Q: The target is a DUF538 domain-containing protein from Mesangiospermae: MSQQVIANHRENAEVYTDPVVCKQKSLELLKEINMPNGLLPLEDIVEVGRNPETGFVWLKQNKAKEHKFKKIGKLVWYDTEVTAFVEDRRMKKLTGVKSKEILIWVTLSDITISDPESKKISFGTPTGLSRSFPVSAFEEEEEEEKEEKEEEKK

The starting nanobody, numbered sequentially along its chain, is: DVQLVESGGGSVQAGGSLRLSCAASGKTSNIIAMGWFRQAPGKEREGVAAGSTIEPSTYYADSVKGRFTVSLDNAENTVYLQMNSLKPEDTALYYCAAESLPDGTTYYFSTTIYWGQGTQVTVSS

Here is the predicted structure of the unmutated complex.
Amino acid sequence: MSQQVIANHRENAEVYTDPVVCKQKSLELLKEINMPNGLLPLEDIVEVGRNPETGFVWLKQNKAKEHKFKKIGKLVWYDTEVTAFVEDRRMKKLTGVKSKEILIWVTLSDITISDPESKKISFGTPTGLSRSFPVSAFEEEEEEEKEEKEEEKK
Amino acid sequence: DVQLVESGGGSVQAGGSLRLSCAASGKTSNIIAMGWFRQAPGKEREGVAAGSTIEPSTYYADSVKGRFTVSLDNAENTVYLQMNSLKPEDTALYYCAAESLPDGTTYYFSTTIYWGQGTQVTVSS
Repeated sequence: MSQQVIANHRENAEVYTDPVVCKQKSLELLKEINMPNGLLPLEDIVEVGRNPETGFVWLKQNKAKEHKFKKIGKLVWYDTEVTAFVEDRRMKKLTGVKSKEILIWVTLSDITISDPESKKISFGTPTGLSRSFPVSAFEEEEEEEKEEKEEEKK
Repeated sequence: DVQLVESGGGSVQAGGSLRLSCAASGKTSNIIAMGWFRQAPGKEREGVAAGSTIEPSTYYADSVKGRFTVSLDNAENTVYLQMNSLKPEDTALYYCAAESLPDGTTYYFSTTIYWGQGTQVTVSS
């Protein structure tokens, strides 16, 4: 279970439990690794941890969530514990995330932006299958536009 | 392309059992899931059960859980639906479906779904 892996990486990790801080830290993580800011739309995040030595991250929420990415019409399920090893433009050994194809839910184990100029983000499975979408499908347009508009007013 | 051939439909009394089967032929190496949908007169087509060929997972509609069992024989590219404790509301045209990757690659943008022609299941009171 992910609890054992989290325990193994908790020593020397930065751990946050305040919900407002947890949300802030999840967004900071995505920005730091050059991932779209809407990639992890978790509700009620109760714990966020990051081990800088190993690259291991975890996010805990009160209950699992299904989220629809409207621009691509895809449902993605996020478990109560989502974990990954992160590096620039990549999440490896991802756990706690599944996407709905037509007939089945497919486990996702890798999220990668190989060429940032292509504006494509790829989702891989444990068996090596991969599927790509526009990066823009996973961006929170409201927050980025708000920041730009506030800067322009100044 | 993929062709699907269904069999096993028919008429039974309430409480009875039927076993549907569906064999896939053609470019079957790209199939990642097989399953069953049904459509009763005047209703939308709905998913009944499905199984994955790439991971150990199955799906069942709430209305059939505990009564229906889906199974796959990957070597024969065949999906089965064992239907037990049948009820009149299970009466429908049952369609086999196969979801396939394009072109036999591990990289893809979308999947393709293939449908069988359907096999009638009728459950009388």

A: Every structure and binding outcome here comes from computation rather than experiment.

Q: Is M34L together with E55D harmful or helpful to the complex?

A: Harmful, by prediction. In the starting binder, Met34 in CDR1 only grazes target Leu103, while Glu55 in CDR2 rests against target Val106 and Thr107 and hydrogen-bonds to the latter's backbone and side chain. The variant cannot be placed reliably. The shorter aspartate may fail to reach Thr107, but the two substitutions are not separated. The starting design remains the reference, the best so far.

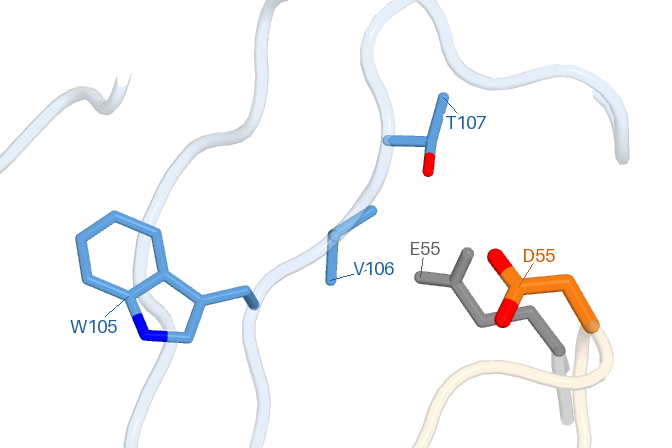
E55D is shown near target Trp105, Val106 and Thr107, with the old side chain gray, the new one orange and target residues blue. Throughout, dashed lines are the polar contacts of just the one model drawn; a bond that most other predictions lack is treated as absent in the text.

Q: Judge the A97K variant: does binding to the target drop?

A: Yes, predicted binding drops. Binder Ala97, at the base of CDR3, sits against target Leu103, and with lysine no dependable complex emerges. A long, charged side chain probably fits poorly beside that hydrophobic loop residue.

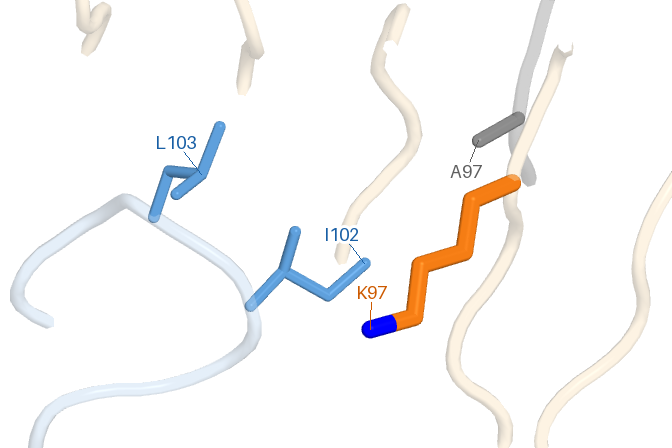
A97K is shown beside target Ile102 and Leu103.

Q: Would you label E99Y a gain, a loss or neutral for binding?

A: A predicted gain, and the new reference. Binder Glu99 in CDR3 hydrogen-bonds to the backbone of target Ile102 and Leu103, but lies near another negative charge, target Glu101. Tyrosine gives up those bonds while still leaning on both hydrophobic residues, so relief of repulsion is a plausible cause. Other contacts shift too: binder Thr111 gains a hydrogen bond to target Glu101, and target Leu103 meets binder Tyr59 while losing binder Ala33.

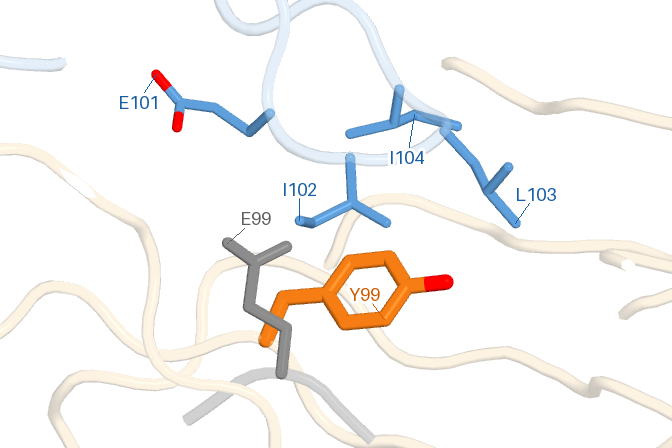
E99Y is shown with target Glu101, Ile102, Leu103 and Ile104.

Q: What do you predict for complex formation with S29W and S52W?

A: It is predicted to be strongly disfavoured. Binder Ser29 in CDR1 and Ser52 in CDR2 only brush target Leu129 and Ile104, respectively, and the variant has no trustworthy placement. There may be too little room for tryptophan at either or both positions.

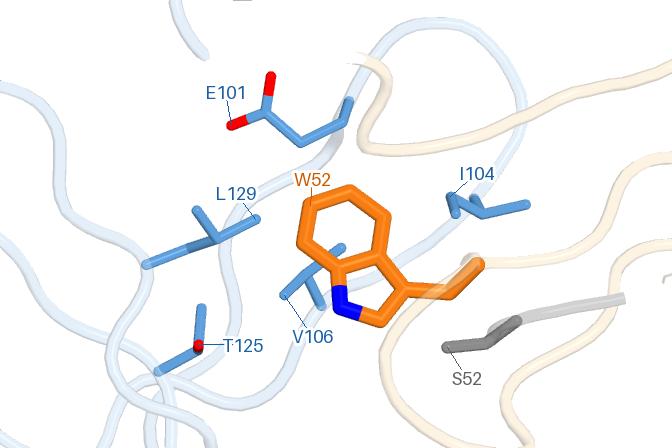
S52W is shown among target Ile104, Val106 and Leu129.

Q: Does pairing A33G with Y59M harm or help the complex?

A: It is expected to harm it. Binder Ala33 in CDR1 lies against target Ile104, which glycine hardly reaches. In CDR2, Met59 keeps the tyrosine's contact with target Leu103, and elsewhere binder Tyr99 picks up target Ile104. The cost could come from the missing methyl group, a looser backbone or the lost aromatic ring.

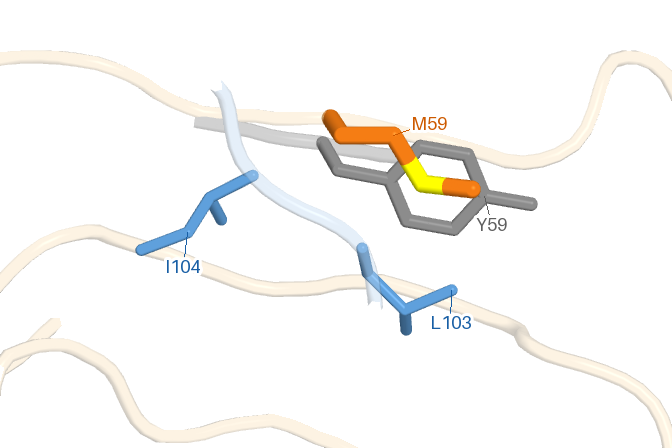
Y59M is shown beside target Leu103 and Ile104.

Q: With Y59S and F109D, does binding drop?

A: Yes, it drops sharply in the prediction. In the reference, binder Tyr59 contacts target Leu103, while Phe109 in CDR3 lies against target Ile72, Phe133 and Pro134. No reliable arrangement is found for the variant. Both substitutions put small polar groups beside hydrophobic residues, which may be costly, but neither can be blamed alone.

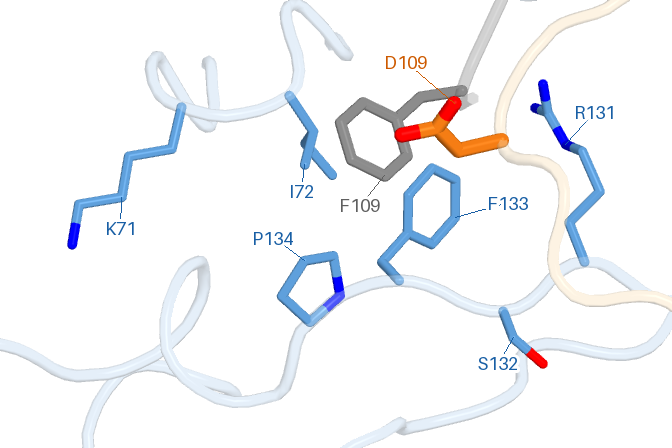
F109D is shown with target Ile72, Arg131, Phe133 and Pro134.

Q: Is F109G a gain, a loss or neutral?

A: A computed gain, so it joins E99Y in the reference. Binder Gly109 loses the ring's contacts with target Ile72, Phe133 and Pro134 but keeps its backbone hydrogen bond to target Arg131. Binder Tyr99 also gains contact with target Ile104. These contacts do not readily explain the improvement; perhaps glycine lets CDR3 settle with less strain.

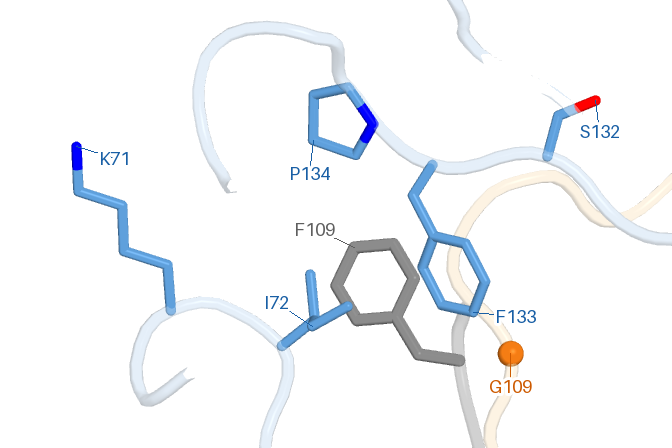
F109G is shown with target Ile72, Phe133 and Pro134.

Q: Predict the effect of T58V plus I113L on complex formation.

A: Complex formation is predicted to be heavily disfavoured. Binder Thr58 in CDR2 has no consistent target partner, and valine there just skims target Ile104. Binder Ile113 in CDR3 rests on target Ile102, a contact leucine does not maintain. Side-chain branching may therefore matter at 113, though this step cannot exclude an effect of T58V.

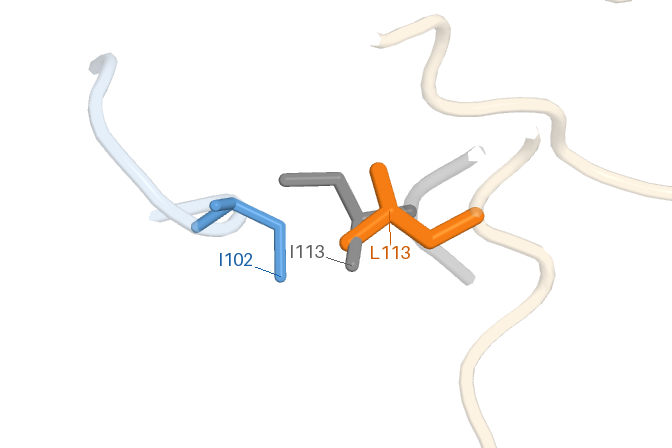
I113L is shown beside target Ile102.

Q: Is I32F harmful or helpful?

A: Harmful, as modelled. Binder Ile32 in CDR1 lies against target Glu101, and phenylalanine keeps that contact while adding target Val106. The contacts alone do not account for the decline, although the rigid ring may fit awkwardly.

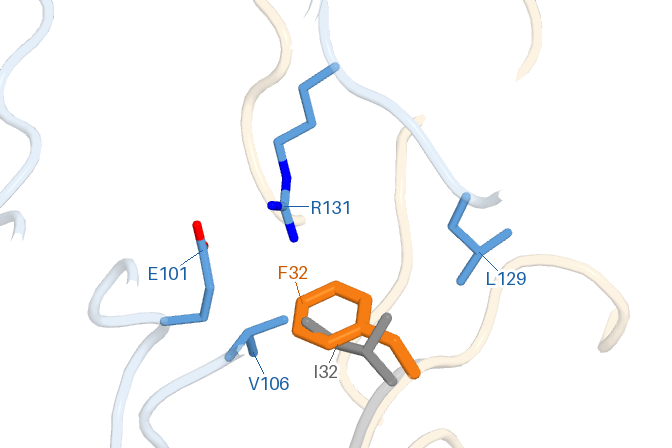
I32F is shown with target Glu101, Val106, Leu129 and Arg131.

Q: Judge I32V at the same position: does binding drop?

A: Yes, it is predicted to drop. Binder Val32, one carbon smaller, loses target Glu101 and only grazes target Val106 and Leu129. With both a larger and a smaller residue faring worse, this site seems to prefer isoleucine's size and shape. New contacts from binder Ser57 to target Ile104 and binder Tyr108 to target Phe133 do not compensate.

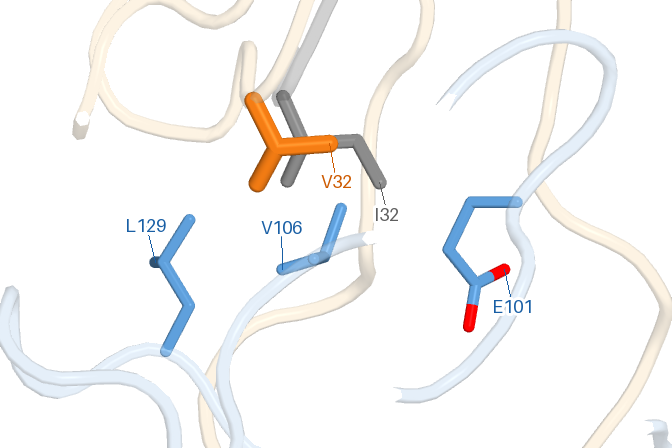
I32V is shown with target Glu101, Val106 and Leu129.

Q: How would you label A33P: gain, loss or neutral?

A: A large predicted loss. Binder Ala33 sits against target Ile104, whereas the proline variant finds no convincing position on the target. Proline restricts the backbone and removes its amide hydrogen, which could distort the end of CDR1.

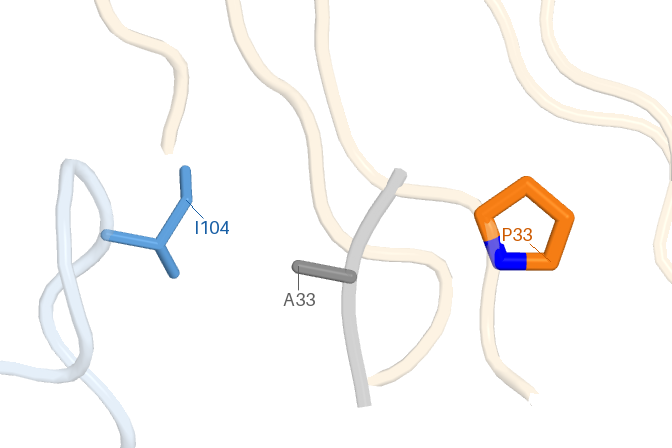
A33P is shown near target Ile104, with the variant laid onto the earlier design's pose.

Q: What is the outlook for complex formation with I54F and L101Y?

A: It is predicted to be favoured, and both substitutions enter the reference. In CDR2, Phe54 keeps isoleucine's contacts with target Thr125 and Thr127 and adds Val106 and Pro126. In CDR3, Tyr101 keeps leucine's contacts with target Leu129 and Arg131, adds Thr125 and Ser130, and hydrogen-bonds to target Glu101. The rings plausibly cover this surface more fully, with the tyrosine hydroxyl suiting the acid, but their separate contributions are unknown.

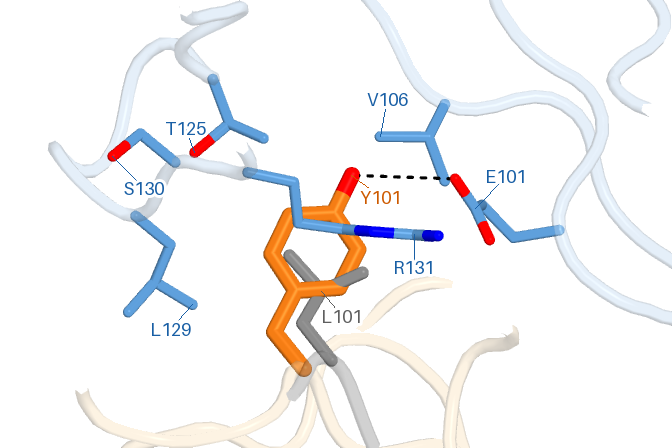
L101Y is shown with target Glu101, Thr125, Leu129, Ser130 and Arg131.

Q: Is S110R harmful or helpful to the complex?

A: Neither; the prediction is roughly neutral, so the reference stands. Serine and arginine at this CDR3 position both make only glancing contact with target Arg131. The added positive charge can presumably stay in solvent.

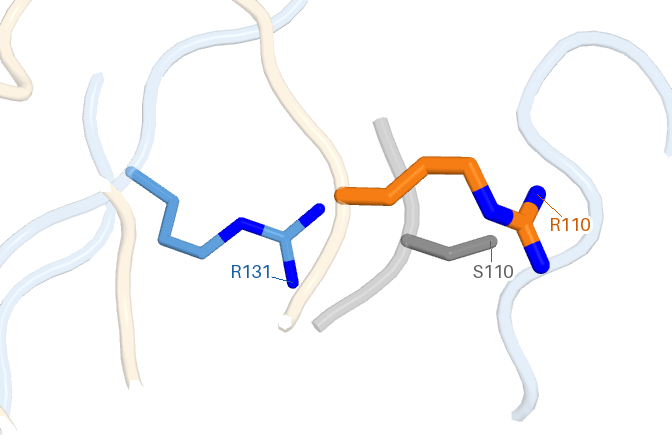
S110R is shown beside target Arg131.

Q: Does binding drop with Y99I?

A: No, predicted binding holds steady, and the reference keeps Tyr99. Isoleucine retains the contact with target Ile102 but loses target Leu103. This suggests that the earlier gain at binder position 99 owes more to replacing the acid than to adding a ring.

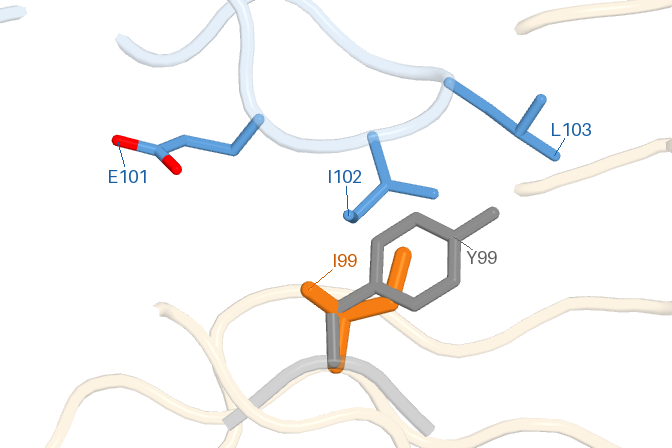
Y99I is shown with target Glu101, Ile102 and Leu103.

Q: Label S110T as gain, loss or neutral.

A: Neutral in the prediction, and not carried forward. Like serine, binder Thr110 only brushes target Arg131, which fits a position whose side chain contributes little.

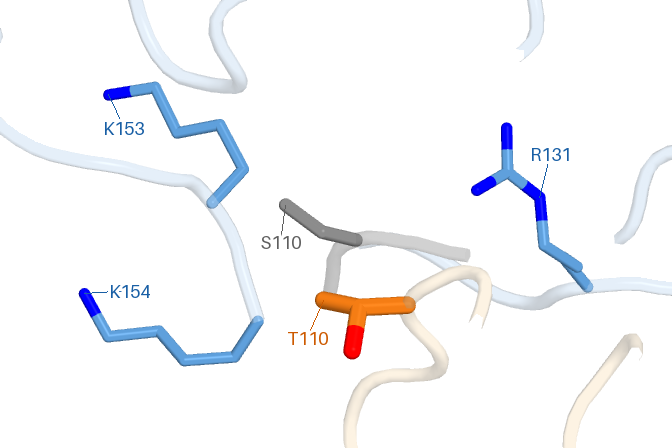
S110T is shown with target Arg131, Lys153 and Lys154.

Q: Predict the outcome of Y101S on complex formation.

A: It is predicted to be strongly disfavoured. Binder Tyr101 spans target Glu101, Thr125 and Leu129 through Arg131, and the serine variant cannot be positioned with confidence. Serine also has a hydroxyl, but is probably too short to reach the acid or fill the space.

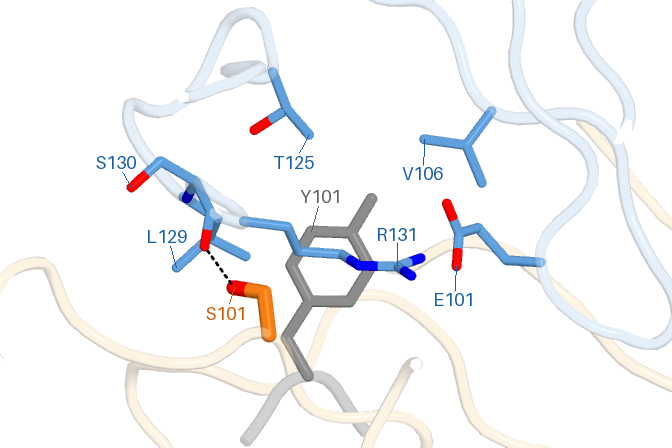
Y101S is shown with target Glu101, Thr125, Leu129 and Arg131.

Q: Does S57Y harm or help the complex?

A: It is predicted to harm it. Binder Ser57 in CDR2 hydrogen-bonds to the backbone of target Trp105. Tyrosine trades that bond for packing against target Ile104 and Trp105, and binder Glu55 stops resting against target Thr107. A short polar side chain seems better suited to this strand.

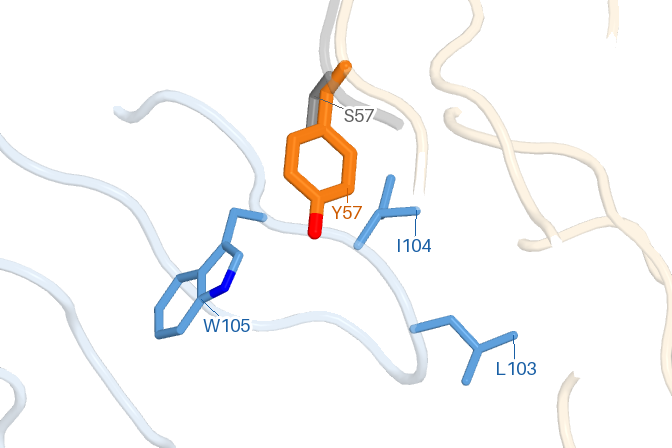
S57Y is shown with target Leu103, Ile104 and Trp105.

Q: Which design is best overall?

A: The one carrying I54F, E99Y, L101Y and F109G, which is predicted to bind far better than the start and has a confidently modelled interface: DVQLVESGGGSVQAGGSLRLSCAASGKTSNIIAMGWFRQAPGKEREGVAAGSTFEPSTYYADSVKGRFTVSLDNAENTVYLQMNSLKPEDTALYYCAAYSYPDGTTYYGSTTIYWGQGTQVTVSS

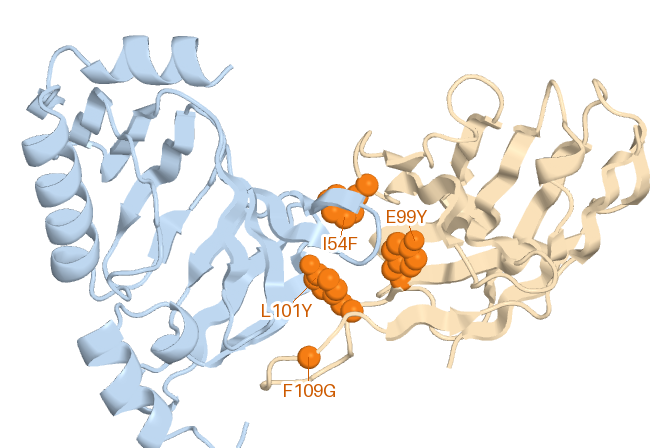
The final complex is shown with the target pale blue, the binder pale orange and side chains that differ from the start as orange spheres.

Q: What does this target want from a binder?

A: The predictions favour hydrophobic cover for target Ile102, Leu103 and Ile104, supplied by binder Ala33, Phe37, Ala50, Tyr59, Tyr99 and Ile113, with isoleucine serving about as well at 99. They also favour the binder's aromatic pair Phe54 and Tyr101 over the surface around target Val106, Thr125 and Leu129, and neutral hydrogen-bond donors, binder Tyr101 and Thr111, facing target Glu101.

Along the target's strands, the favoured design hydrogen-bonds through binder Glu55 to Thr107 and binder Ser57 to Trp105, and through the backbone of binder Tyr108 and Gly109 to target Ser132 and Arg131. Binder position 109 needs no side chain, while 110 accepts serine, threonine or arginine.

On the binder, the predictions argue against an acid at 99, lysine at 97, proline at 33, a bulky ring at 57, serine at 101 and resizing Ile32. Paired substitutions also suggest caution with tryptophan at 29 or 52, aspartate at 55 or 109, and replacing Tyr59 or Ile113.